The target was the peroxide-responsive repressor PerR: MNYSQQRNCIMNIVVSNPVHPTAEQVYDIARRSYPKISLGTVYRNLNQLAEHGILKKICSSYGSVRFDGRTDPHFHMICSCCEKVFDVELGEMMCLNDKIRTKYDFDVTEYEISIKGICSECRDKQGKSESA

The starting antibody Fv, numbered sequentially along each chain, was: VH: EVQLQESGPSLVKPSQTLSLTCSVTGDSITSQEWSWIRKFPGNKLEYMGYIDIDGDTNYHPSLKSRISITRDTSKNQYYLQLNSVTTEDTATYYCASDAPYVWGAGTTVTVSS VL: DIVLTQSPATLSVTPGDSVSLSCRASQSVDKMLHWYQQKSHESPRLLIKYASTRLSGIPSRFSGSGSGTDFTLSINSVETEDFGMYFCQQEVTDPFTFGGGTKLEIK

Backbone model:
Amino acid sequence: MNYSQQRNCIMNIVVSNPVHPTAEQVYDIARRSYPKISLGTVYRNLNQLAEHGILKKICSSYGSVRFDGRTDPHFHMICSCCEKVFDVELGEMMCLNDKIRTKYDFDVTEYEISIKGICSECRDKQGKSESA
Amino acid sequence: EVQLQESGPSLVKPSQTLSLTCSVTGDSITSQEWSWIRKFPGNKLEYMGYIDIDGDTNYHPSLKSRISITRDTSKNQYYLQLNSVTTEDTATYYCASDAPYVWGAGTTVTVSS
Amino acid sequence: DIVLTQSPATLSVTPGDSVSLSCRASQSVDKMLHWYQQKSHESPRLLIKYASTRLSGIPSRFSGSGSGTDFTLSINSVETEDFGMYFCQQEVTDPFTFGGGTKLEIK
């Protein structure tokens, strides 16, 4: 992938931002440095970065696509109420690979896992407090 | 206000190179992305490629071996070269700004013996 | 490549009718879908960008909706100047692609 100042700016917005931004959120920040940049250009660069493994796309069944600067294996939980995305460390998924290989004689090459629930903030707003 | 105008030959023989120029006024050639799109007989549109503000290019995979998009900042122009044309390259060729929101008037190129 | 399928291919209407034009993508394009109008002997004109954002100067009778794979261009009370070709275009993945078009013609 050739160096591009514009693409590098877009990449750094994602990598330095822990909230897994949408293309629109990246665009709002990128236009401070590139006032004439279009959302289309931002989306194209984000997709190119994802295709080259520099970023990861986070797809949901009904939410906007988000981008993750972290490319090591991990998963996401999506709050069905507020749509915030949380990282999940899945060391326990290593056991699943071994179990599938043993039981089904099948080599796992990838997972597609969707974890949906209600985050603690949304649960507390609904009166589902964990107070003791 | 950005304006784009295509220029070049209207007739090209098979196996030759098609060369088109897009002249841009109202904006700098380095301030945004610039595209080439073509419309075939029968109303099919094909996005051929673009040149970005850093001068890097992106091409339709089917054209990648024979297309070149370049620019000249001193003339505020960008160019299309399409090598080894066939009658299937007969189309109206448009230059366009950014994704593309403003289109030139188009130039019809016929590839025929 | 992402295939955009527009339907119907031809839509015959009387001025004053309200119509909906469909664009379906072979895979999600999020909201990165644009609508163009092209009248005879003219270049395409962008009407709606990013699924639903109408460009300045485009009459309010035009509106867009949808995300993901299913998109609609609506024209409320078609006027005589609206007849022509309508194309959708995705801008999410290279190569960018266009739909085959819908011809809006007078009945």

No experiment stands behind these structures or binding outcomes; all are predictions.

The first candidate carried heavy-chain D56E+A99N. D56 had only grazed target N2, Y3, S4 and R7, and A99 had no lasting contact. The pair was predicted to strengthen binding, and this candidate became the parent. E56 formed a salt bridge with target R7, and N99 hydrogen-bonded to the backbone of target K36 and I37, although light-chain E91 lost its salt bridge to target R44. The longer acid, the new amide or both probably helped by reaching unused polar partners.

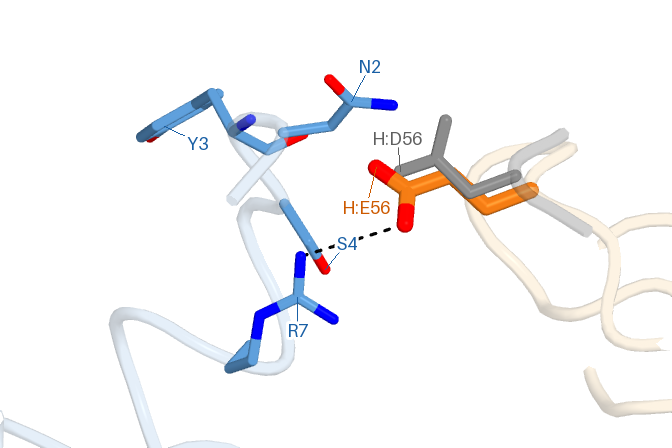
Heavy-chain D56E beside target N2, Y3, S4 and R7, with the old side chain gray, the new one orange and target residues blue. Each close-up shows one of several predicted models, with close polar atoms joined by dashes; some don't hold up in repeat predictions, and the text doesn't count them.

Heavy-chain S31V+N58Q changed residues that brushed target K36 and Q48, respectively. Carrying it, the binder was about equal to the parent in predicted binding, and the parent was kept. V31 packed against K36, while Q58 remained marginal; the added packing apparently counted for little.

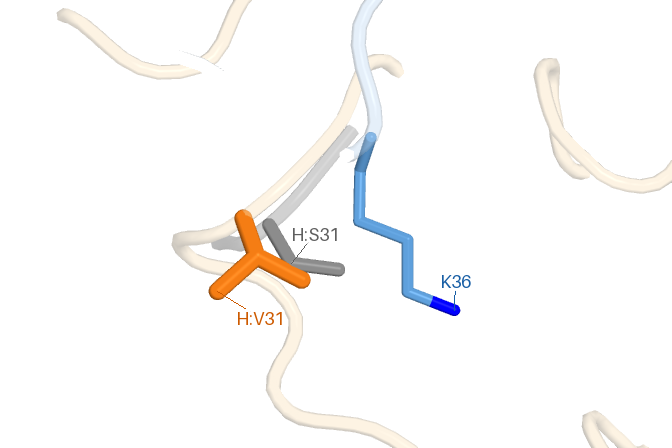
Heavy-chain S31V beside target K36.

In light-chain V92Y+T93N, the outgoing valine had rested against target Y43 and hydrogen-bonded through its backbone to target N47; the threonine had no steady partner. The complex was predicted to form more readily, making this the new parent. Y92 kept both contacts and added a hydrogen bond to target K57, while N93 packed against N47 and hydrogen-bonded to target E51. The wider polar network was a likely cause, though neither mutation was tested alone.

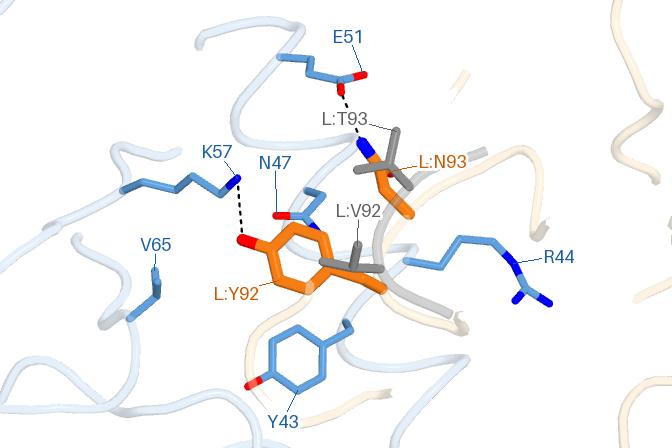
Light-chain V92Y+T93N among target Y43, N47, E51 and K57.

Light-chain D30H+E91D altered an aspartate that packed against and hydrogen-bonded to target Y43, and a glutamate lying against target G40. The prediction was much weaker binding, and the candidate was dropped. H30 touched target V65 instead of Y43, and D91 formed a salt bridge with target R44, while light-chain D94 lost its hydrogen bond to target Q48. The new ion pair seemingly could not repay the losses at Y43 and Q48.

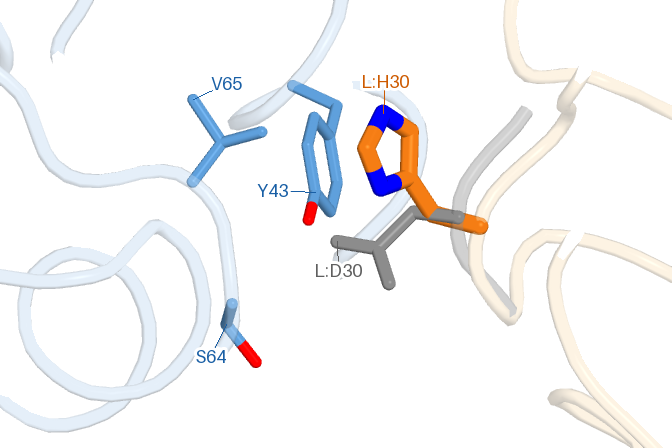
Light-chain D30H beside target Y43, S64 and V65.

Heavy-chain E33Y+N99Y came next. E33 had hydrogen-bonded to target Q6 and T41 and paired with target R44; N99 had held the backbone of target K36. Carrying both tyrosines, the binder was impaired in predicted binding, so the parent stood. Y33 packed against T41 and R44, and Y99 against K36, but their predecessors' polar bonds were gone. Ring packing appeared a poor substitute.

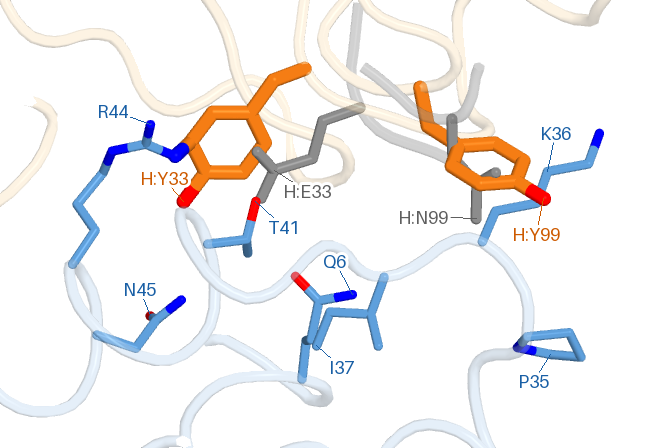
Heavy-chain E33Y+N99Y among target Q6, K36, T41 and R44.

Light-chain E91A+D94P replaced the glutamate against target G40 and an aspartate that paired with target R44 and hydrogen-bonded to target Q48. The complex was expected to form less readily, and the pair was discarded. Neither new residue kept a steady contact. Heavy-chain D98 picked up a salt bridge to R44, but removing two acids near that arginine probably cost more, and proline may also have constrained the loop.

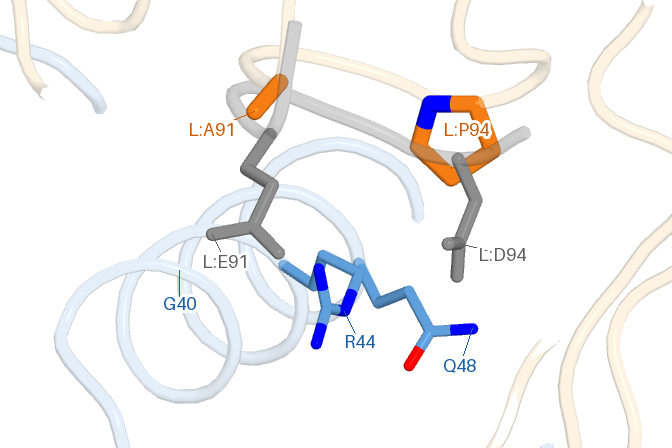
Light-chain E91A+D94P beside target G40, R44 and Q48.

Light-chain D30S+M32N changed two residues touching target Y43, the methionine also reaching target L39. These mutations were predicted to weaken binding and were not retained. S30 scarcely met the target; N32 packed against and hydrogen-bonded to Y43 but no longer covered L39. The shorter side chains probably fitted this largely nonpolar patch less fully.

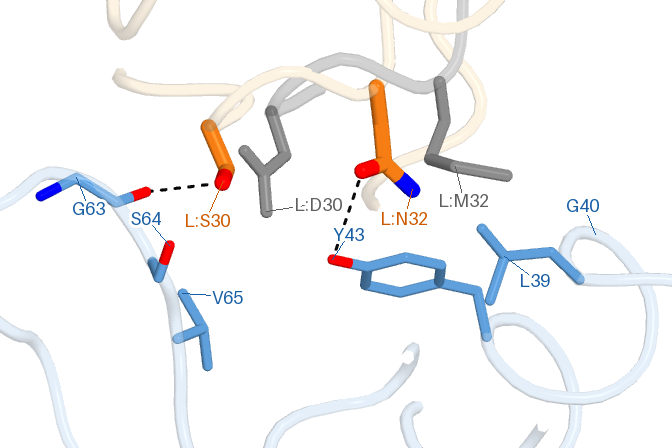
Light-chain D30S+M32N among target L39, Y43, S64 and V65.

Heavy-chain N99L + light-chain Y92G replaced the amide bound to the backbone of target K36 and the tyrosine spanning target Y43 and K57. Carrying them, the binder fell below the parent in predicted binding and was set aside. L99 found no stable partner, and G92 kept only the backbone hydrogen bond to target N47. Both losses plausibly mattered, since a leucine side chain cannot hydrogen-bond and glycine has none to pack.

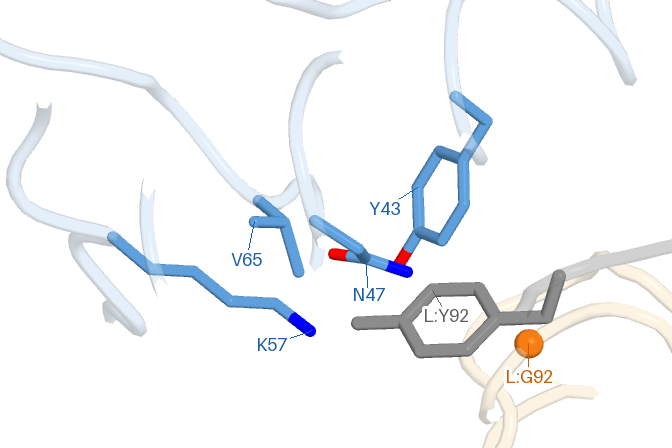
Light-chain Y92G beside target Y43, N47, K57 and V65.

Heavy-chain Q32D+N99S centered on target K36, which Q32 skimmed and N99 both packed against and hydrogen-bonded to. The modelled complex formed less readily, leaving the parent in place. D32 made no salt bridge with the lysine, while S99 had a backbone hydrogen bond to it but no packing. Serine may have been too small to replace asparagine.

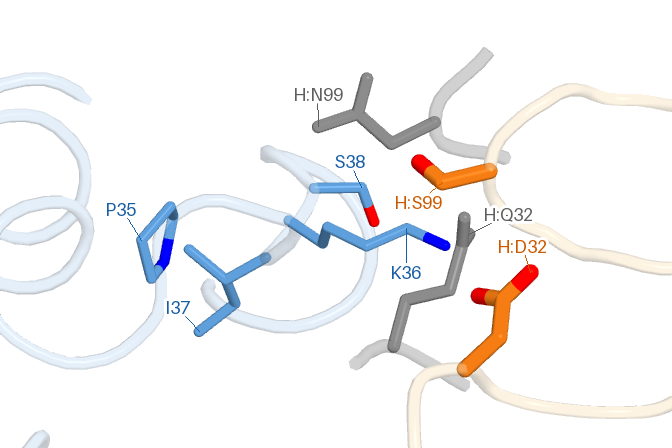
Heavy-chain Q32D+N99S beside target P35, K36, I37 and S38.

Heavy-chain S31W+D54H altered the serine near target K36 and an aspartate hydrogen-bonded to target S4 and the backbone of target Q5 and Q6. The pair was predicted to weaken binding greatly and was rejected. The candidate could not be placed reliably on the target, so no new contacts explained the result. Aspartate suits the exposed backbone amides at the start of a helix, and histidine may have forfeited that fit, though the bulky tryptophan could also have interfered.

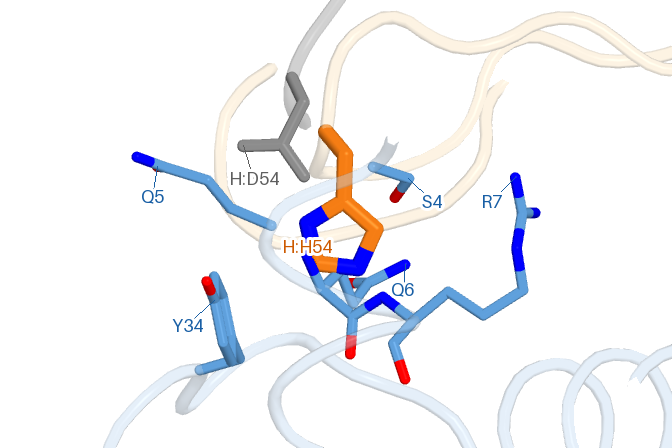
Heavy-chain D54H, laid onto the parent's pose, beside target S4, Q5, Q6, R7 and Y34.

Heavy-chain N58L+N99D replaced one asparagine at the fringe of target Q48 and another bound to target K36. Carrying these mutations, the binder was poorer in computed binding, and the parent remained. L58 packed against Q48, but D99 lost the backbone hydrogen bond and hardly touched K36. Despite the nearby positive charge, this position seemed to need a hydrogen-bond donor, which a carboxylate lacks.

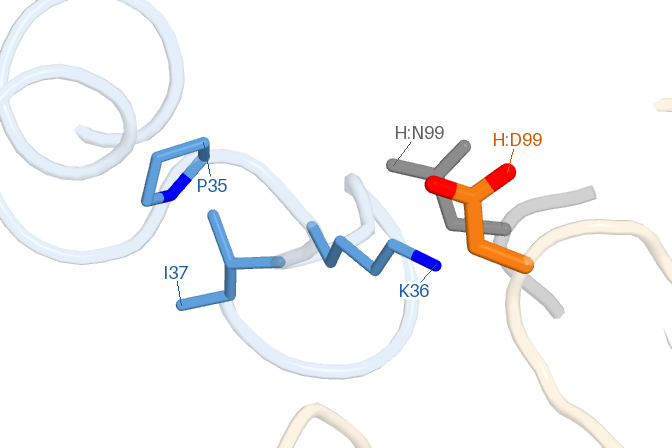
Heavy-chain N99D beside target P35, K36 and I37.

Light-chain Y92I+N93E changed residues that together engaged target Y43, N47, E51 and K57. The complex was predicted to form less readily, and neither mutation was kept. I92 preserved the Y43 packing and the backbone bond to N47 but lost K57, while E93 had no lasting contact. Isoleucine lacks a hydroxyl, and E51 may have repelled the new acid.

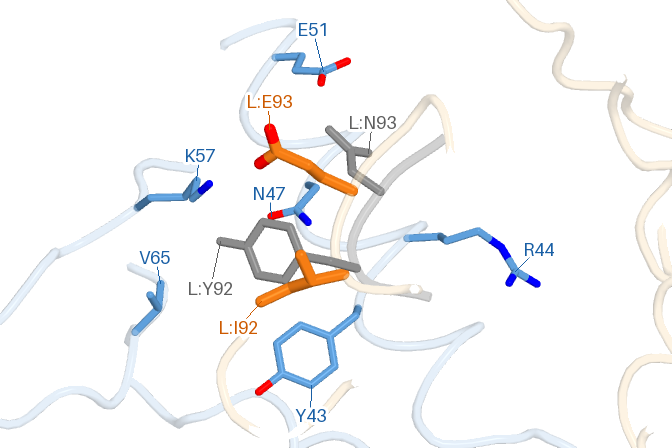
Light-chain Y92I+N93E among target Y43, N47, E51 and K57.

Heavy-chain E33S+D98L exchanged the glutamate engaging target Q6, T41 and R44 and an aspartate hydrogen-bonded to target S38. The prediction was weaker binding, so the parent was retained. S33 merely brushed T41, as L98 did S38. Together with the earlier tyrosine at position 33, this suggested that the glutamate's reach and charge mattered, although it was never changed alone.

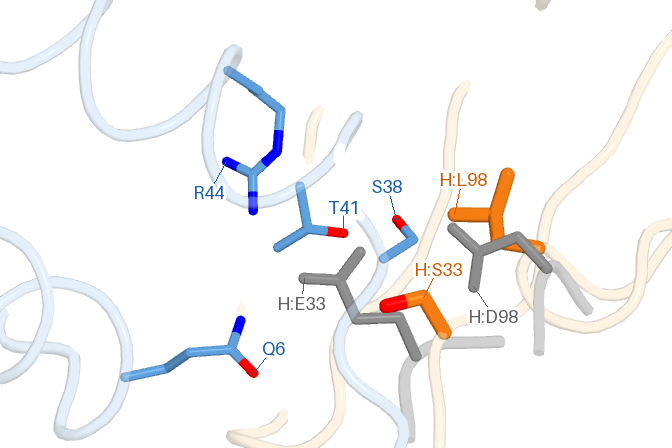
Heavy-chain E33S+D98L among target Q6, S38, T41 and R44.

Heavy-chain S31D+D98Y replaced the serine grazing target K36 and the aspartate bonded to target S38. Carrying the pair, the binder was essentially unchanged in predicted binding and did not displace the parent. D31 formed a salt bridge with K36, while Y98 lost the bond to S38. Gain and loss may have cancelled, or both may have been minor.

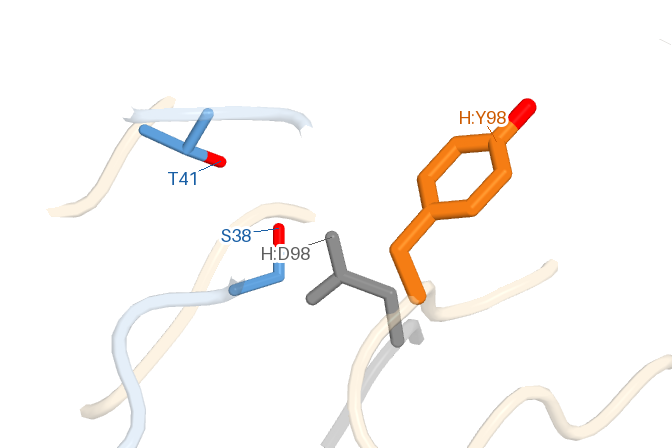
Heavy-chain D98Y beside target S38 and T41.

Light-chain R54L+F96I changed an arginine with no steady target contact and a phenylalanine lying against target R44. The complex was predicted to form more readily, and the candidate became the parent. L54 also lacked a steady contact, and I96 still packed against R44. Target Q48 now hydrogen-bonded to light-chain N93 instead of light-chain D94. These contacts did not clearly explain the gain.

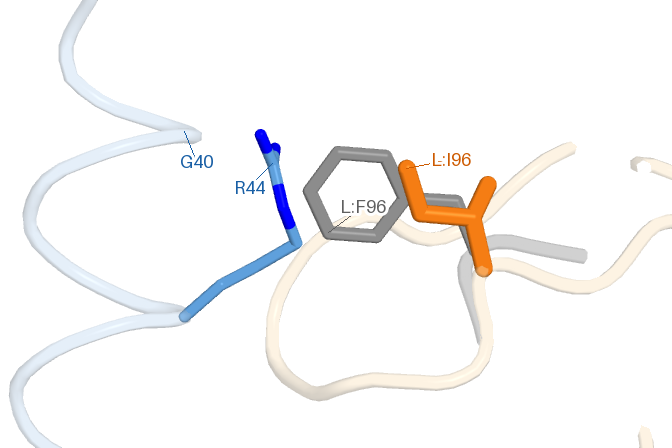
Light-chain F96I beside target G40 and R44.

That candidate was the best overall, combining heavy-chain D56E+A99N with light-chain R54L+V92Y+T93N+F96I. It was predicted to bind far better than the starting design, with moderate confidence in the modelled interface. Its sequence was: VH: EVQLQESGPSLVKPSQTLSLTCSVTGDSITSQEWSWIRKFPGNKLEYMGYIDIDGETNYHPSLKSRISITRDTSKNQYYLQLNSVTTEDTATYYCASDNPYVWGAGTTVTVSS VL: DIVLTQSPATLSVTPGDSVSLSCRASQSVDKMLHWYQQKSHESPRLLIKYASTLLSGIPSRFSGSGSGTDFTLSINSVETEDFGMYFCQQEYNDPITFGGGTKLEIK

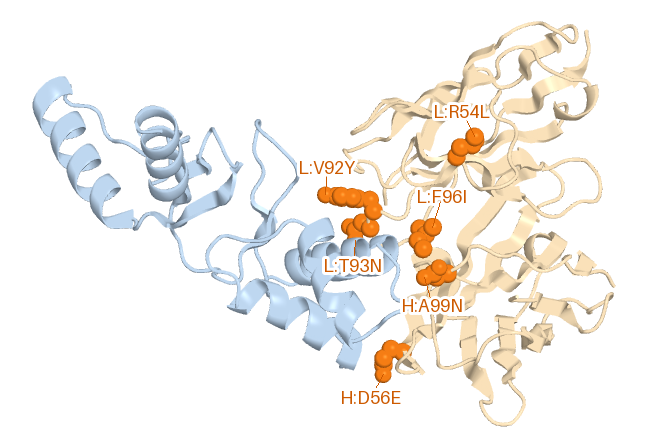
The final complex, with the target pale blue, the binder pale orange and side chains differing from the start as orange spheres.

Against PerR, the predictions favored a largely polar interface, though paired mutations left individual contributions uncertain. They favored acids around target R44, at heavy-chain 33 and light-chain 91 and 94, with light-chain I96 packing alongside. The target backbone was best met by heavy-chain D54 at Q5 and Q6 and by the amide of heavy-chain N99 at K36, while heavy-chain E56 reached the target's N-terminal segment, ending at N2. Around target L39 and Y43, the preferred light-chain residues were a hydrogen-bonding D30, a nonpolar M32 and an aromatic Y92 that also reached target K57, with neutral N93 facing target E51.

Heavy-chain 31 and 98 allowed some variation. The predictions disfavored candidates that stripped acids from around target R44, shrank the side chains around target Y43, replaced heavy-chain D54 or N99, or put an acid at light-chain 93.